# Mutating a minibinder against a Bacillales Nudix hydrolase domain-containing protein

The target was a Nudix hydrolase domain-containing protein from Bacillales.

Target sequence: MGMSDYYKDLREKIGNQLIFMPSVAGIIRNEQDFILFGRKHQEALWGLVAGAIELGESPAEAMTREAKEETGLDIVPERIIGVYGGKERRYTYSNGHQVEYLTIVFECRVISGELDRENDEFAELVFFPEDQLPPMALKYPEHIFIKANGERALF

Starting minibinder sequence: ERYRFEGVDEITLERFEQNGRERYLLVIRYRDRKGKSKSLALISKTKPDEEALAKVADFIKRNPDSSDERALLRAIASLLQ

The predicted pose of the binder on its target:
């Protein structure tokens, strides 16, 4: 379960109303520049390591925490690739909760740790070559998957 | 679809559509000689049959400790042709 106490308390007060959810997602690369994706249990589509920013966290802290919790890896977020939001980032979950994500996408480097290839969050965690990306649950612009130096953050 | 062969823990094959074309995602789960879990993923333009997947599994069985994943993937792609 990925719900914070803050999120649970919020939902008790507002029910299913649409909220903004500040979040982070990581382009986490290994030494061969493959990109980490996860597939959740009983799902066919893949996604980036991602999660909500908790109260009191900077976006970088959230990115580091999510990577450690979801994958076992210690990472450094090295730059912001872009910030993405709007109606295409809106979801209604099966429990009725409605969110519109505002997502800061980081480029991340692995420092240490052992990849937890299967866990409570993900059924599979796999590094994919950048030219063989899996089918994804969320659409991102293709350029976020291209390794680049000195590029301005996008929105 | 899931397949099991000696030398690998599992090969999954999932069809998907990319830019109006059918593609097949292979995810190969296996263990190195120390028992550490490893995975390789690649996309095939054609659906591999079970004989091709068996050749992939046999190749992995013979090369469980390779650290050069790009070379492994190139070899696997050649076996799927």
């Amino acid at each position: 379960m990925g719900m914070s106490d803050y999120y649970k308390d919020l939902r008790e007060k507002i029910g299913n109303q649409l909220i903004f959810m500040p979040s982070v997602a990581g382009i986490i690369r290994n030494e061969q520049d493959f990109i980490l994706f996860g597939r959740k249990h009983q799902e066919a589509l893949w996604g980036l390591v991602a999660g909500a920013i908790e109260l009191g966290e900077s976006p970088a802290e959230a990115m580091t925490r999510e990577a450690k919790e979801e994958t076992g890896l210690d990472i450094v977020p090295e730059r912001i690739i872009g910030v993405y939001g709007g109606k295409e980032r809106r979801y209604t979950y099966s429990n009725g909760h409605q969110v519109e994500y505002l997502t800061i996408v980081f480029e991340c480097r692995v420092i240490s740790g052992e990849l937890d290839r299967e866990n409570d969050e993900f059924a599979e965690l796999v590094f994919f070559p950048e030219d063989q990306l899996p089918p994804m649950a969320l659409k991102y612009p293709e350029h976020i998957f291209i390794k680049a130096n000195g590029e301005r953050a996008l929105f | 679809e899931r397949y099991r062969f000696e030398g690998v823990d599992e090969i999954t094959l999932e069809r998907f559509e990319q830019n109006g074309r059918e593609r097949y995602l292979l995810v190969i789960r296996y263990r190195d000689r120390k028992g550490k879990s490893k995975s390789l993923a690649l996309i095939s333009k054609t659906k591999p049959d079970e004989e091709a997947l068996a050749k992939v599994a046999d190749f992995i069985k013979r090369n469980p400790d390779s650290s050069d994943e790009r070379a492994l993937l190139r070899a696997i792609a050649s076996l799927l042709q």

Every structure and binding outcome described here was computed by prediction, and none was measured.

## The binder's sheet and second helix

The first candidate carried p.Gln18Arg/p.Val27Ile. On the binder's second strand, Gln18 had grazed target Leu133, while Val27 on the third strand had rested against target Trp46. The pair outperformed the start in silico by a wide margin and became the working design. Arg18 hydrogen-bonded to the backbone of target Leu133 and Pro134, and Ile27 reached target Val126 as well as Trp46. Longer side chains probably bridged gaps at both sites, although neither mutation was tested alone.

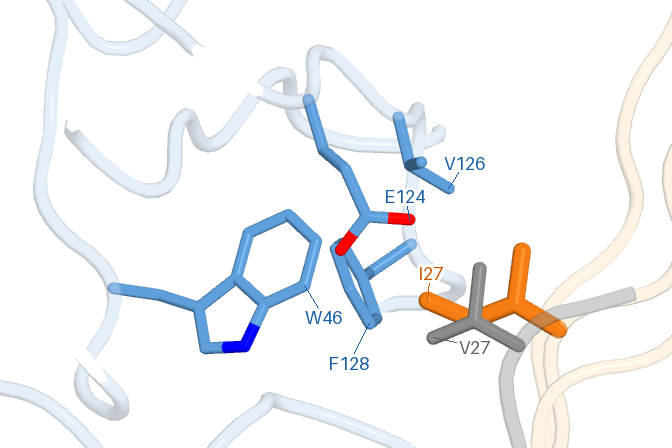
Binder p.Val27Ile near target Trp46, Glu124, Val126 and Phe128, with the old side chain gray, the new one orange and target residues blue. The close-ups each come from a single predicted structure, whose polar contacts are dashed; the text goes by what most predictions agree on, which may be fewer bonds.

Next came p.Arg70Phe in the second helix. The arginine had lain against target Phe34, hydrogen-bonded to the backbone of Gln32 and formed a salt bridge with Glu130. The mutation was predicted to be severely damaging. Phe70 kept only the Phe34 contact, and a new salt bridge between binder Glu14 and target Arg39 did not compensate. The lost polar interactions were the likely cause.

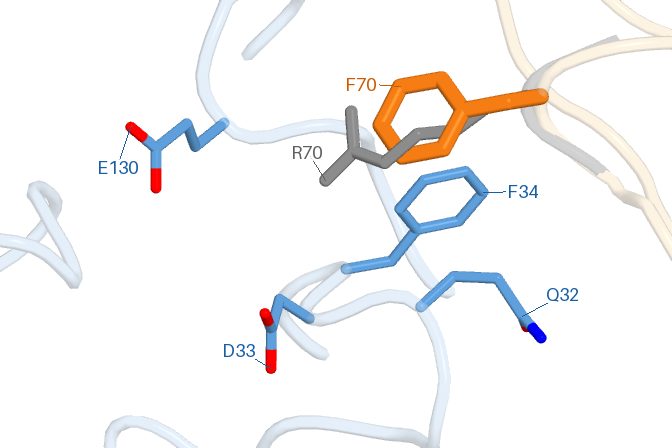
Binder p.Arg70Phe beside target Gln32, Asp33, Phe34 and Glu130.

In p.Ser39Ala/p.Glu69His, the fourth-strand serine had only brushed target Arg117 and Val126, and the helical glutamate had leaned on target Gln32 and Phe34. This candidate performed on a par with the working design in silico and was not kept. Ala39 lightly touched Val126, while His69 retained both neighbors and made a backbone hydrogen bond to Gln32. Apparently little of value had been gained or lost.

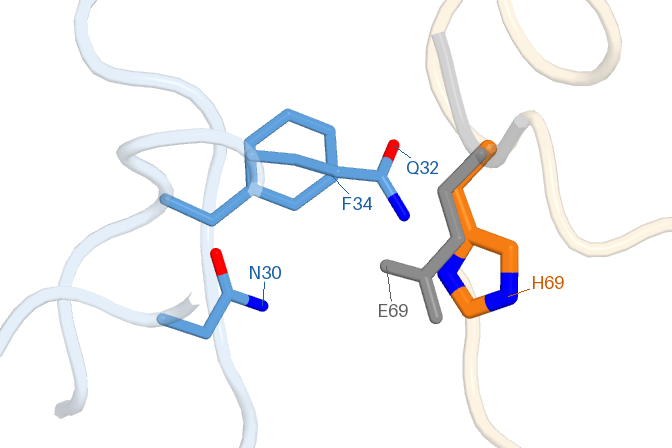
Binder p.Glu69His with target Asn30, Gln32 and Phe34.

On its own, p.Glu69His again replaced the glutamate lying against target Gln32 and Phe34. It was predicted to be tolerated, with no advantage, so Glu69 stayed. The histidine made the same contacts as before, and binder Lys36 gained a salt bridge with target Glu114. This suggested that position 69 did not need a negative charge.

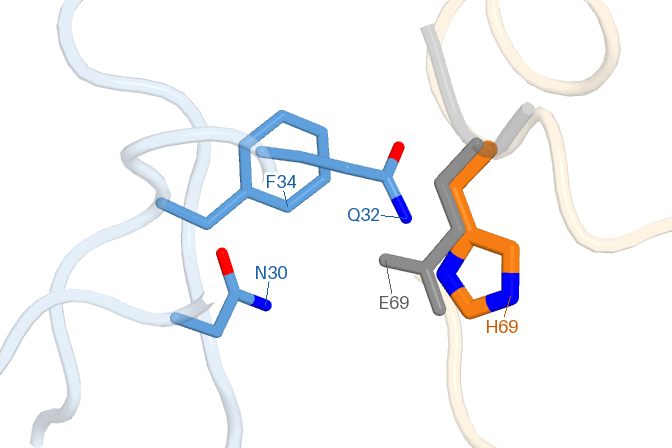
The single binder mutation p.Glu69His near target Asn30, Gln32 and Phe34.

The candidate p.Ile43Leu/p.Glu69Leu changed that same glutamate along with fourth-strand Ile43, which had met target Gln132 through packing and a backbone hydrogen bond. It underperformed the working design badly in silico. Both leucines preserved their predecessors' contacts, and binder Glu14 paired with target Arg39. The contacts did not explain the drop, and neither mutation could be singled out.

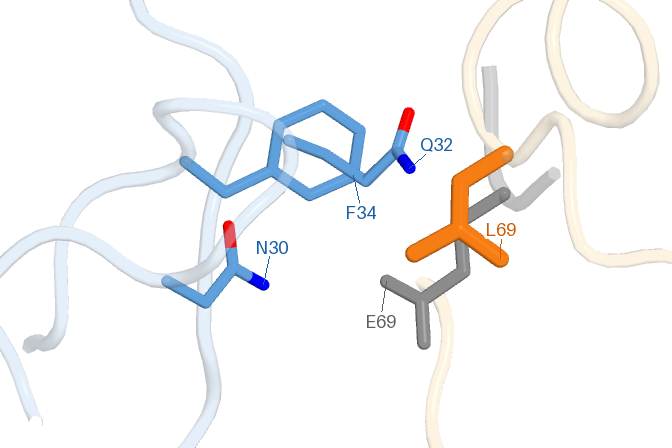
Binder p.Glu69Leu alongside target Asn30, Gln32 and Phe34.

Two aromatic residues arrived with p.Ser39Trp/p.Leu73Tyr. Binder Ser39 had skimmed target Arg117 and Val126, and Leu73 in the second helix had nestled against target Phe34 and Pro129. The combination was predicted to be highly damaging. Trp39 covered target Leu115, Arg117 and Val126, Tyr73 exchanged Phe34 for target Gln132 while keeping Pro129, and polar contacts appeared elsewhere. Added bulk or the lost Phe34 packing may have outweighed those gains.

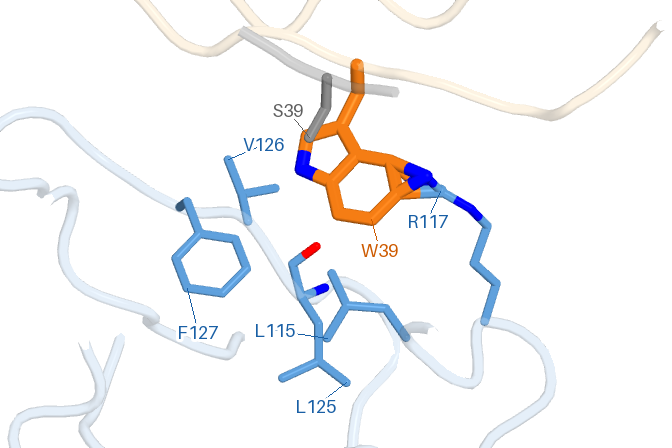
Binder p.Ser39Trp among target Leu115, Arg117, Leu125, Val126 and Phe127.

## The third and fourth strands

The mutation p.Ser37Arg replaced a fourth-strand serine that had no consistent target contact in the working design. It made no appreciable difference in silico and was left out. Arg37 lay against target Arg117 and formed a backbone hydrogen bond to it, but bringing two positive charges together may have offset any benefit.

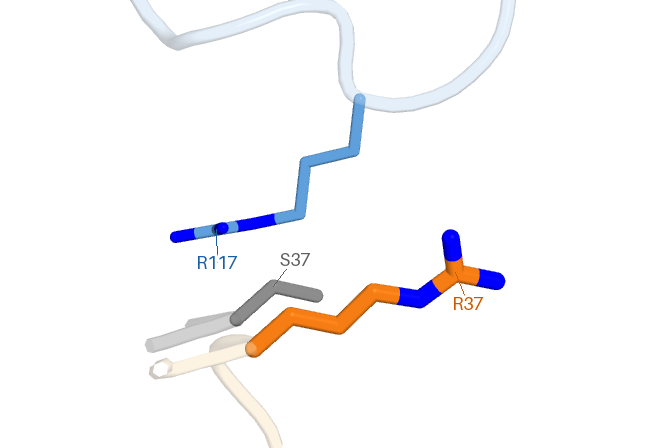
Binder p.Ser37Arg next to target Arg117.

On the third strand, p.Leu25Phe enlarged a leucine that had sat against target Trp46 and Phe128. This candidate greatly underperformed in silico. It could not be placed reliably on the target, so there were no new contacts to interpret. A rigid ring plausibly fitted this aromatic surface less well than the smaller leucine.

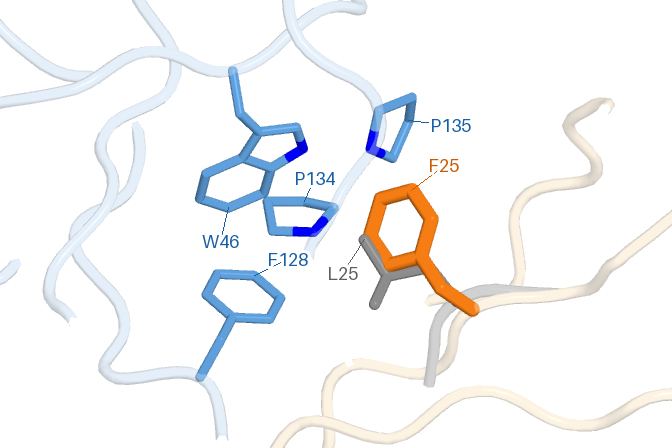
Binder p.Leu25Phe with target Trp46, Phe128, Pro134 and Pro135.

With p.Lys36His, the change fell on a fourth-strand lysine that had only just reached target Glu114. The swap was predicted to be neutral and was not carried forward. His36 found no steady partner, suggesting that this position contributed little, even though the lysine formed a salt bridge in some other models.

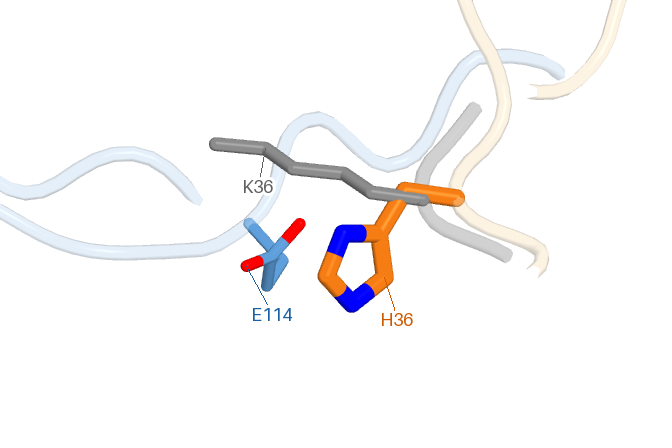
Binder p.Lys36His and target Glu114.

## Around the target's Phe34, Trp46 and Pro135

The candidate p.Asp68Leu/p.Arg70Leu altered a loop aspartate in glancing contact with target Gln32, plus the arginine that had engaged target Gln32, Phe34 and Glu130. Its predicted effect was severely damaging. Leu68 had no stable contact, and Leu70 kept only Phe34. Binder Glu69 also lost its packing, and binder Ile27 lost target Val126. Removing the arginine's polar anchors may have loosened the wider interface, though the loop mutation could have contributed.

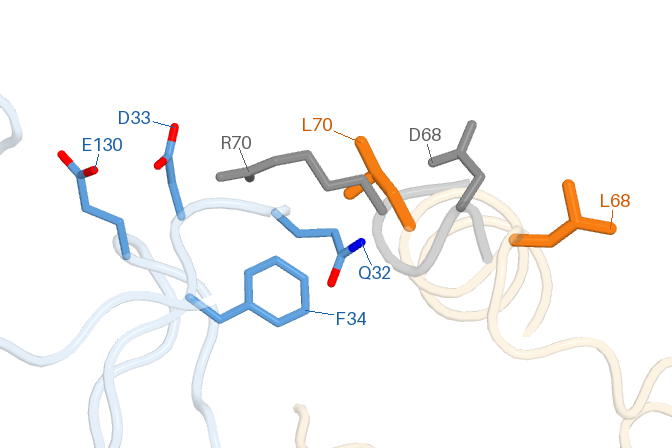
Binder p.Asp68Leu/p.Arg70Leu near target Gln32, Asp33, Phe34 and Glu130.

Both mutations in p.Leu25Phe/p.Arg29Phe lay on the third strand, where Leu25 had contacted target Trp46 and Phe128, and Arg29 had grazed target Arg117 and Glu124. The working design far outperformed this candidate in silico. Phe25 retained Trp46 but traded Phe128 for target Pro135, while Phe29 settled on target Val126. Since p.Leu25Phe had been damaging alone, it was the likelier cause.

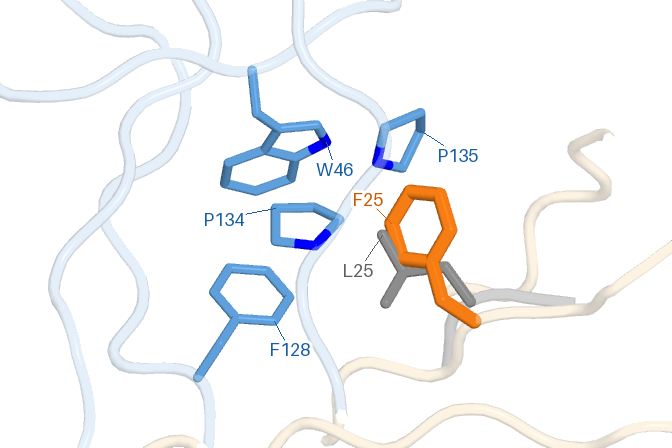
Binder p.Leu25Phe in the double mutant, beside target Trp46, Phe128, Pro134 and Pro135.

A small polar residue came in with p.Arg70Ser, replacing the side chain that had spanned target Gln32, Phe34 and Glu130. In silico, it underperformed heavily. Ser70 hydrogen-bonded to Gln32 but reached neither of the others. Together with the phenylalanine result, this implied that neither packing nor a hydrogen bond alone could stand in for arginine.

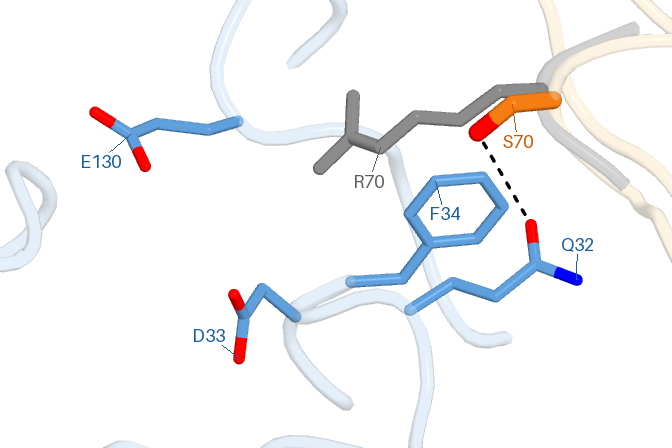
Binder p.Arg70Ser with target Gln32, Asp33, Phe34 and Glu130.

On the second strand, p.Phe16Leu/p.Arg18Ala changed the ring resting on target Pro135 and the arginine bonded to the backbone of target Leu133 and Pro134. The pair was predicted to be very damaging, and no dependable binding arrangement emerged. Alanine cannot donate side-chain hydrogen bonds, and leucine lacks the flat face that suits proline, so either loss could have mattered.

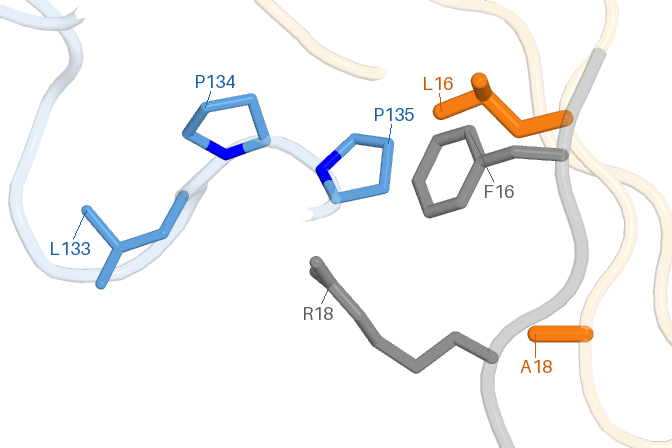
Binder p.Phe16Leu/p.Arg18Ala by target Leu133, Pro134 and Pro135.

## The target strand from Glu124 to Phe128

The single mutation p.Arg29Tyr replaced the third-strand arginine that had lightly touched target Arg117 and Glu124. It was predicted to be advantageous, and this candidate became the working design. Tyr29 hydrogen-bonded to Glu124 and packed against target Val126. Tyrosine probably suited this mixed surface because its ring could cover the valine while its hydroxyl reached the carboxylate.

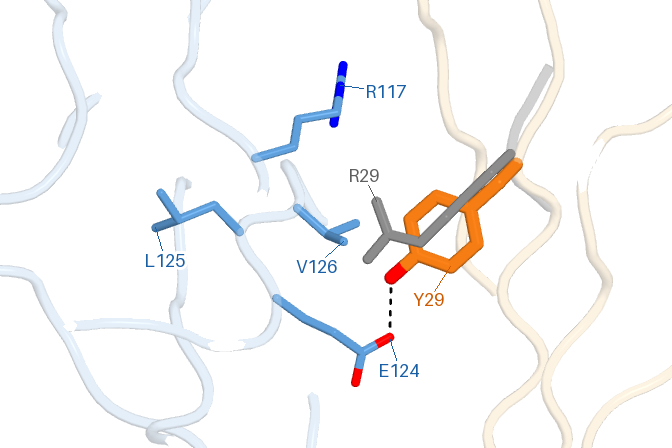
Binder p.Arg29Tyr near target Arg117, Glu124, Leu125 and Val126.

In p.Ala41Ile/p.Arg70Lys, the fourth-strand alanine had sat against target Phe128, and the arginine had still held target Gln32, Phe34 and Glu130. The candidate strongly underperformed the new working design in silico, and its position on the target was uncertain. Isoleucine may have crowded Phe128, or lysine may have failed to reproduce arginine's hydrogen bonding despite sharing its charge.

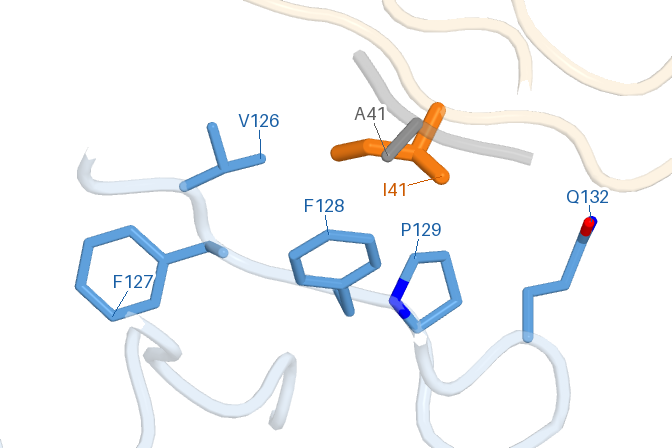
Binder p.Ala41Ile with target Val126, Phe127, Phe128, Pro129 and Gln132.

## The target loops at Gln32, Arg117 and Pro135

The candidate p.Ser39Ala/p.Ser67Glu changed two serines. In the working design, Ser39 now hydrogen-bonded to target Arg117, and loop residue Ser67 made a backbone hydrogen bond to target Gln32. The pair was predicted to be tolerated without benefit and was not adopted. Ala39 exchanged its hydrogen bond for packing against target Val126, perhaps an even trade. Glu67 kept the backbone bond, which presumably depended little on the side chain.

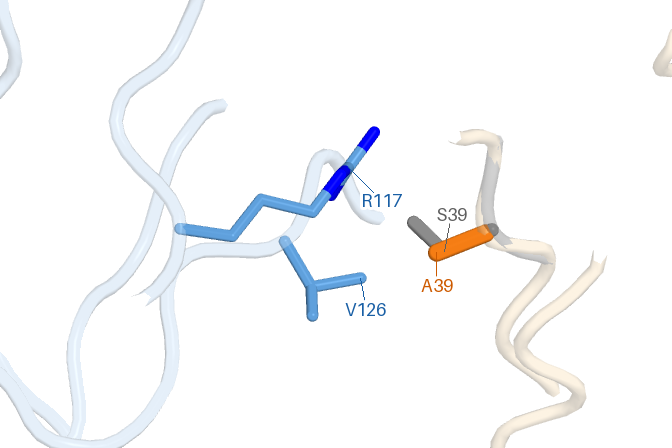
Binder p.Ser39Ala beside target Arg117 and Val126.

With p.Tyr29Leu/p.Glu69Ser, the mutations fell on the tyrosine contacting target Glu124 and Val126, and on the glutamate that lay against target Gln32 and Phe34 and now made a backbone bond to Gln32. Together they underperformed sharply in silico. Leu29 merely brushed target Arg117, while Ser69 kept Phe34 and a hydrogen bond to Gln32 but no longer packed against it. Losing the tyrosine's interactions probably hurt, although the shorter residue at 69 may have shared the blame.

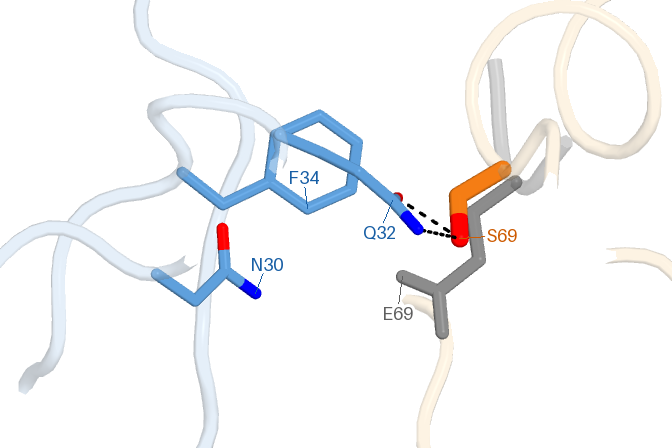
Binder p.Glu69Ser near target Asn30, Gln32 and Phe34.

The candidate p.Phe16Ile/p.Lys38Gln replaced the ring on target Pro135 and a fourth-strand lysine in marginal contact with target Arg117. It was predicted to be highly damaging. Both new residues kept those contacts, but binder Arg18 lost its hydrogen bond to the backbone of target Pro134. Phe16 may have helped position that arginine, though its mutation was not isolated.

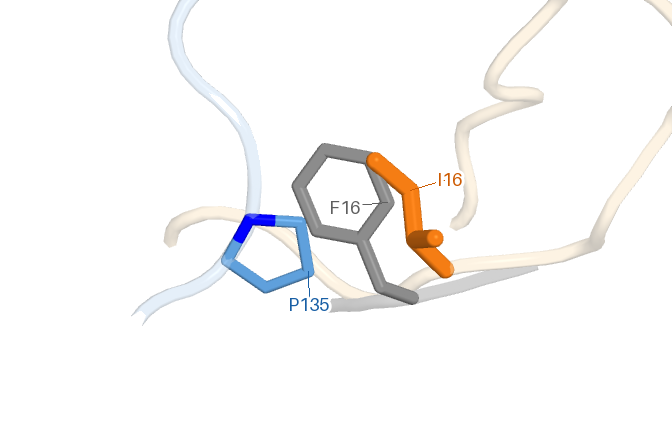
Binder p.Phe16Ile against target Pro135.

## The interface as a whole

The best design was p.Gln18Arg/p.Val27Ile/p.Arg29Tyr, which far outperformed the starting minibinder in silico and had a confidently predicted interface.

Final sequence: ERYRFEGVDEITLERFERNGRERYLLIIYYRDRKGKSKSLALISKTKPDEEALAKVADFIKRNPDSSDERALLRAIASLLQ

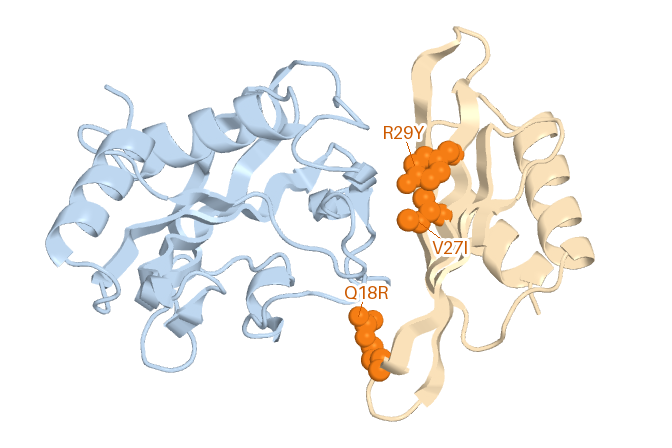
The whole final complex, with the target pale blue, the binder pale orange and side chains that differ from the start as orange spheres.

On the binder's sheet, the predictions favored moderately sized aliphatic residues, Leu25 and Ile27, over the patch formed by target Trp46, Val126 and Phe128. Around that patch they favored long side chains with specific hydrogen-bond partners: Arg18 for the target backbone at Leu133 and Pro134, and Tyr29 for target Glu124. On the helix they favored Arg70, which combined packing, a hydrogen bond and a salt bridge. Every candidate that replaced it fared far worse.

Keeping aromatic Phe16, small Ala41 and aliphatic Leu73 on the binder also looked prudent, although that evidence came only from paired mutations. Binder positions 36, 37, 39 and 67 accepted some substitutions without gain, and position 69 accepted histidine. The predictions argued against phenylalanine at 25 and, less directly, against bulky residues at 39, 41 or 73 and leucine or serine at 69. Extra contacts alone were not enough: the favored changes added packing and hydrogen bonds while leaving the main anchors in place.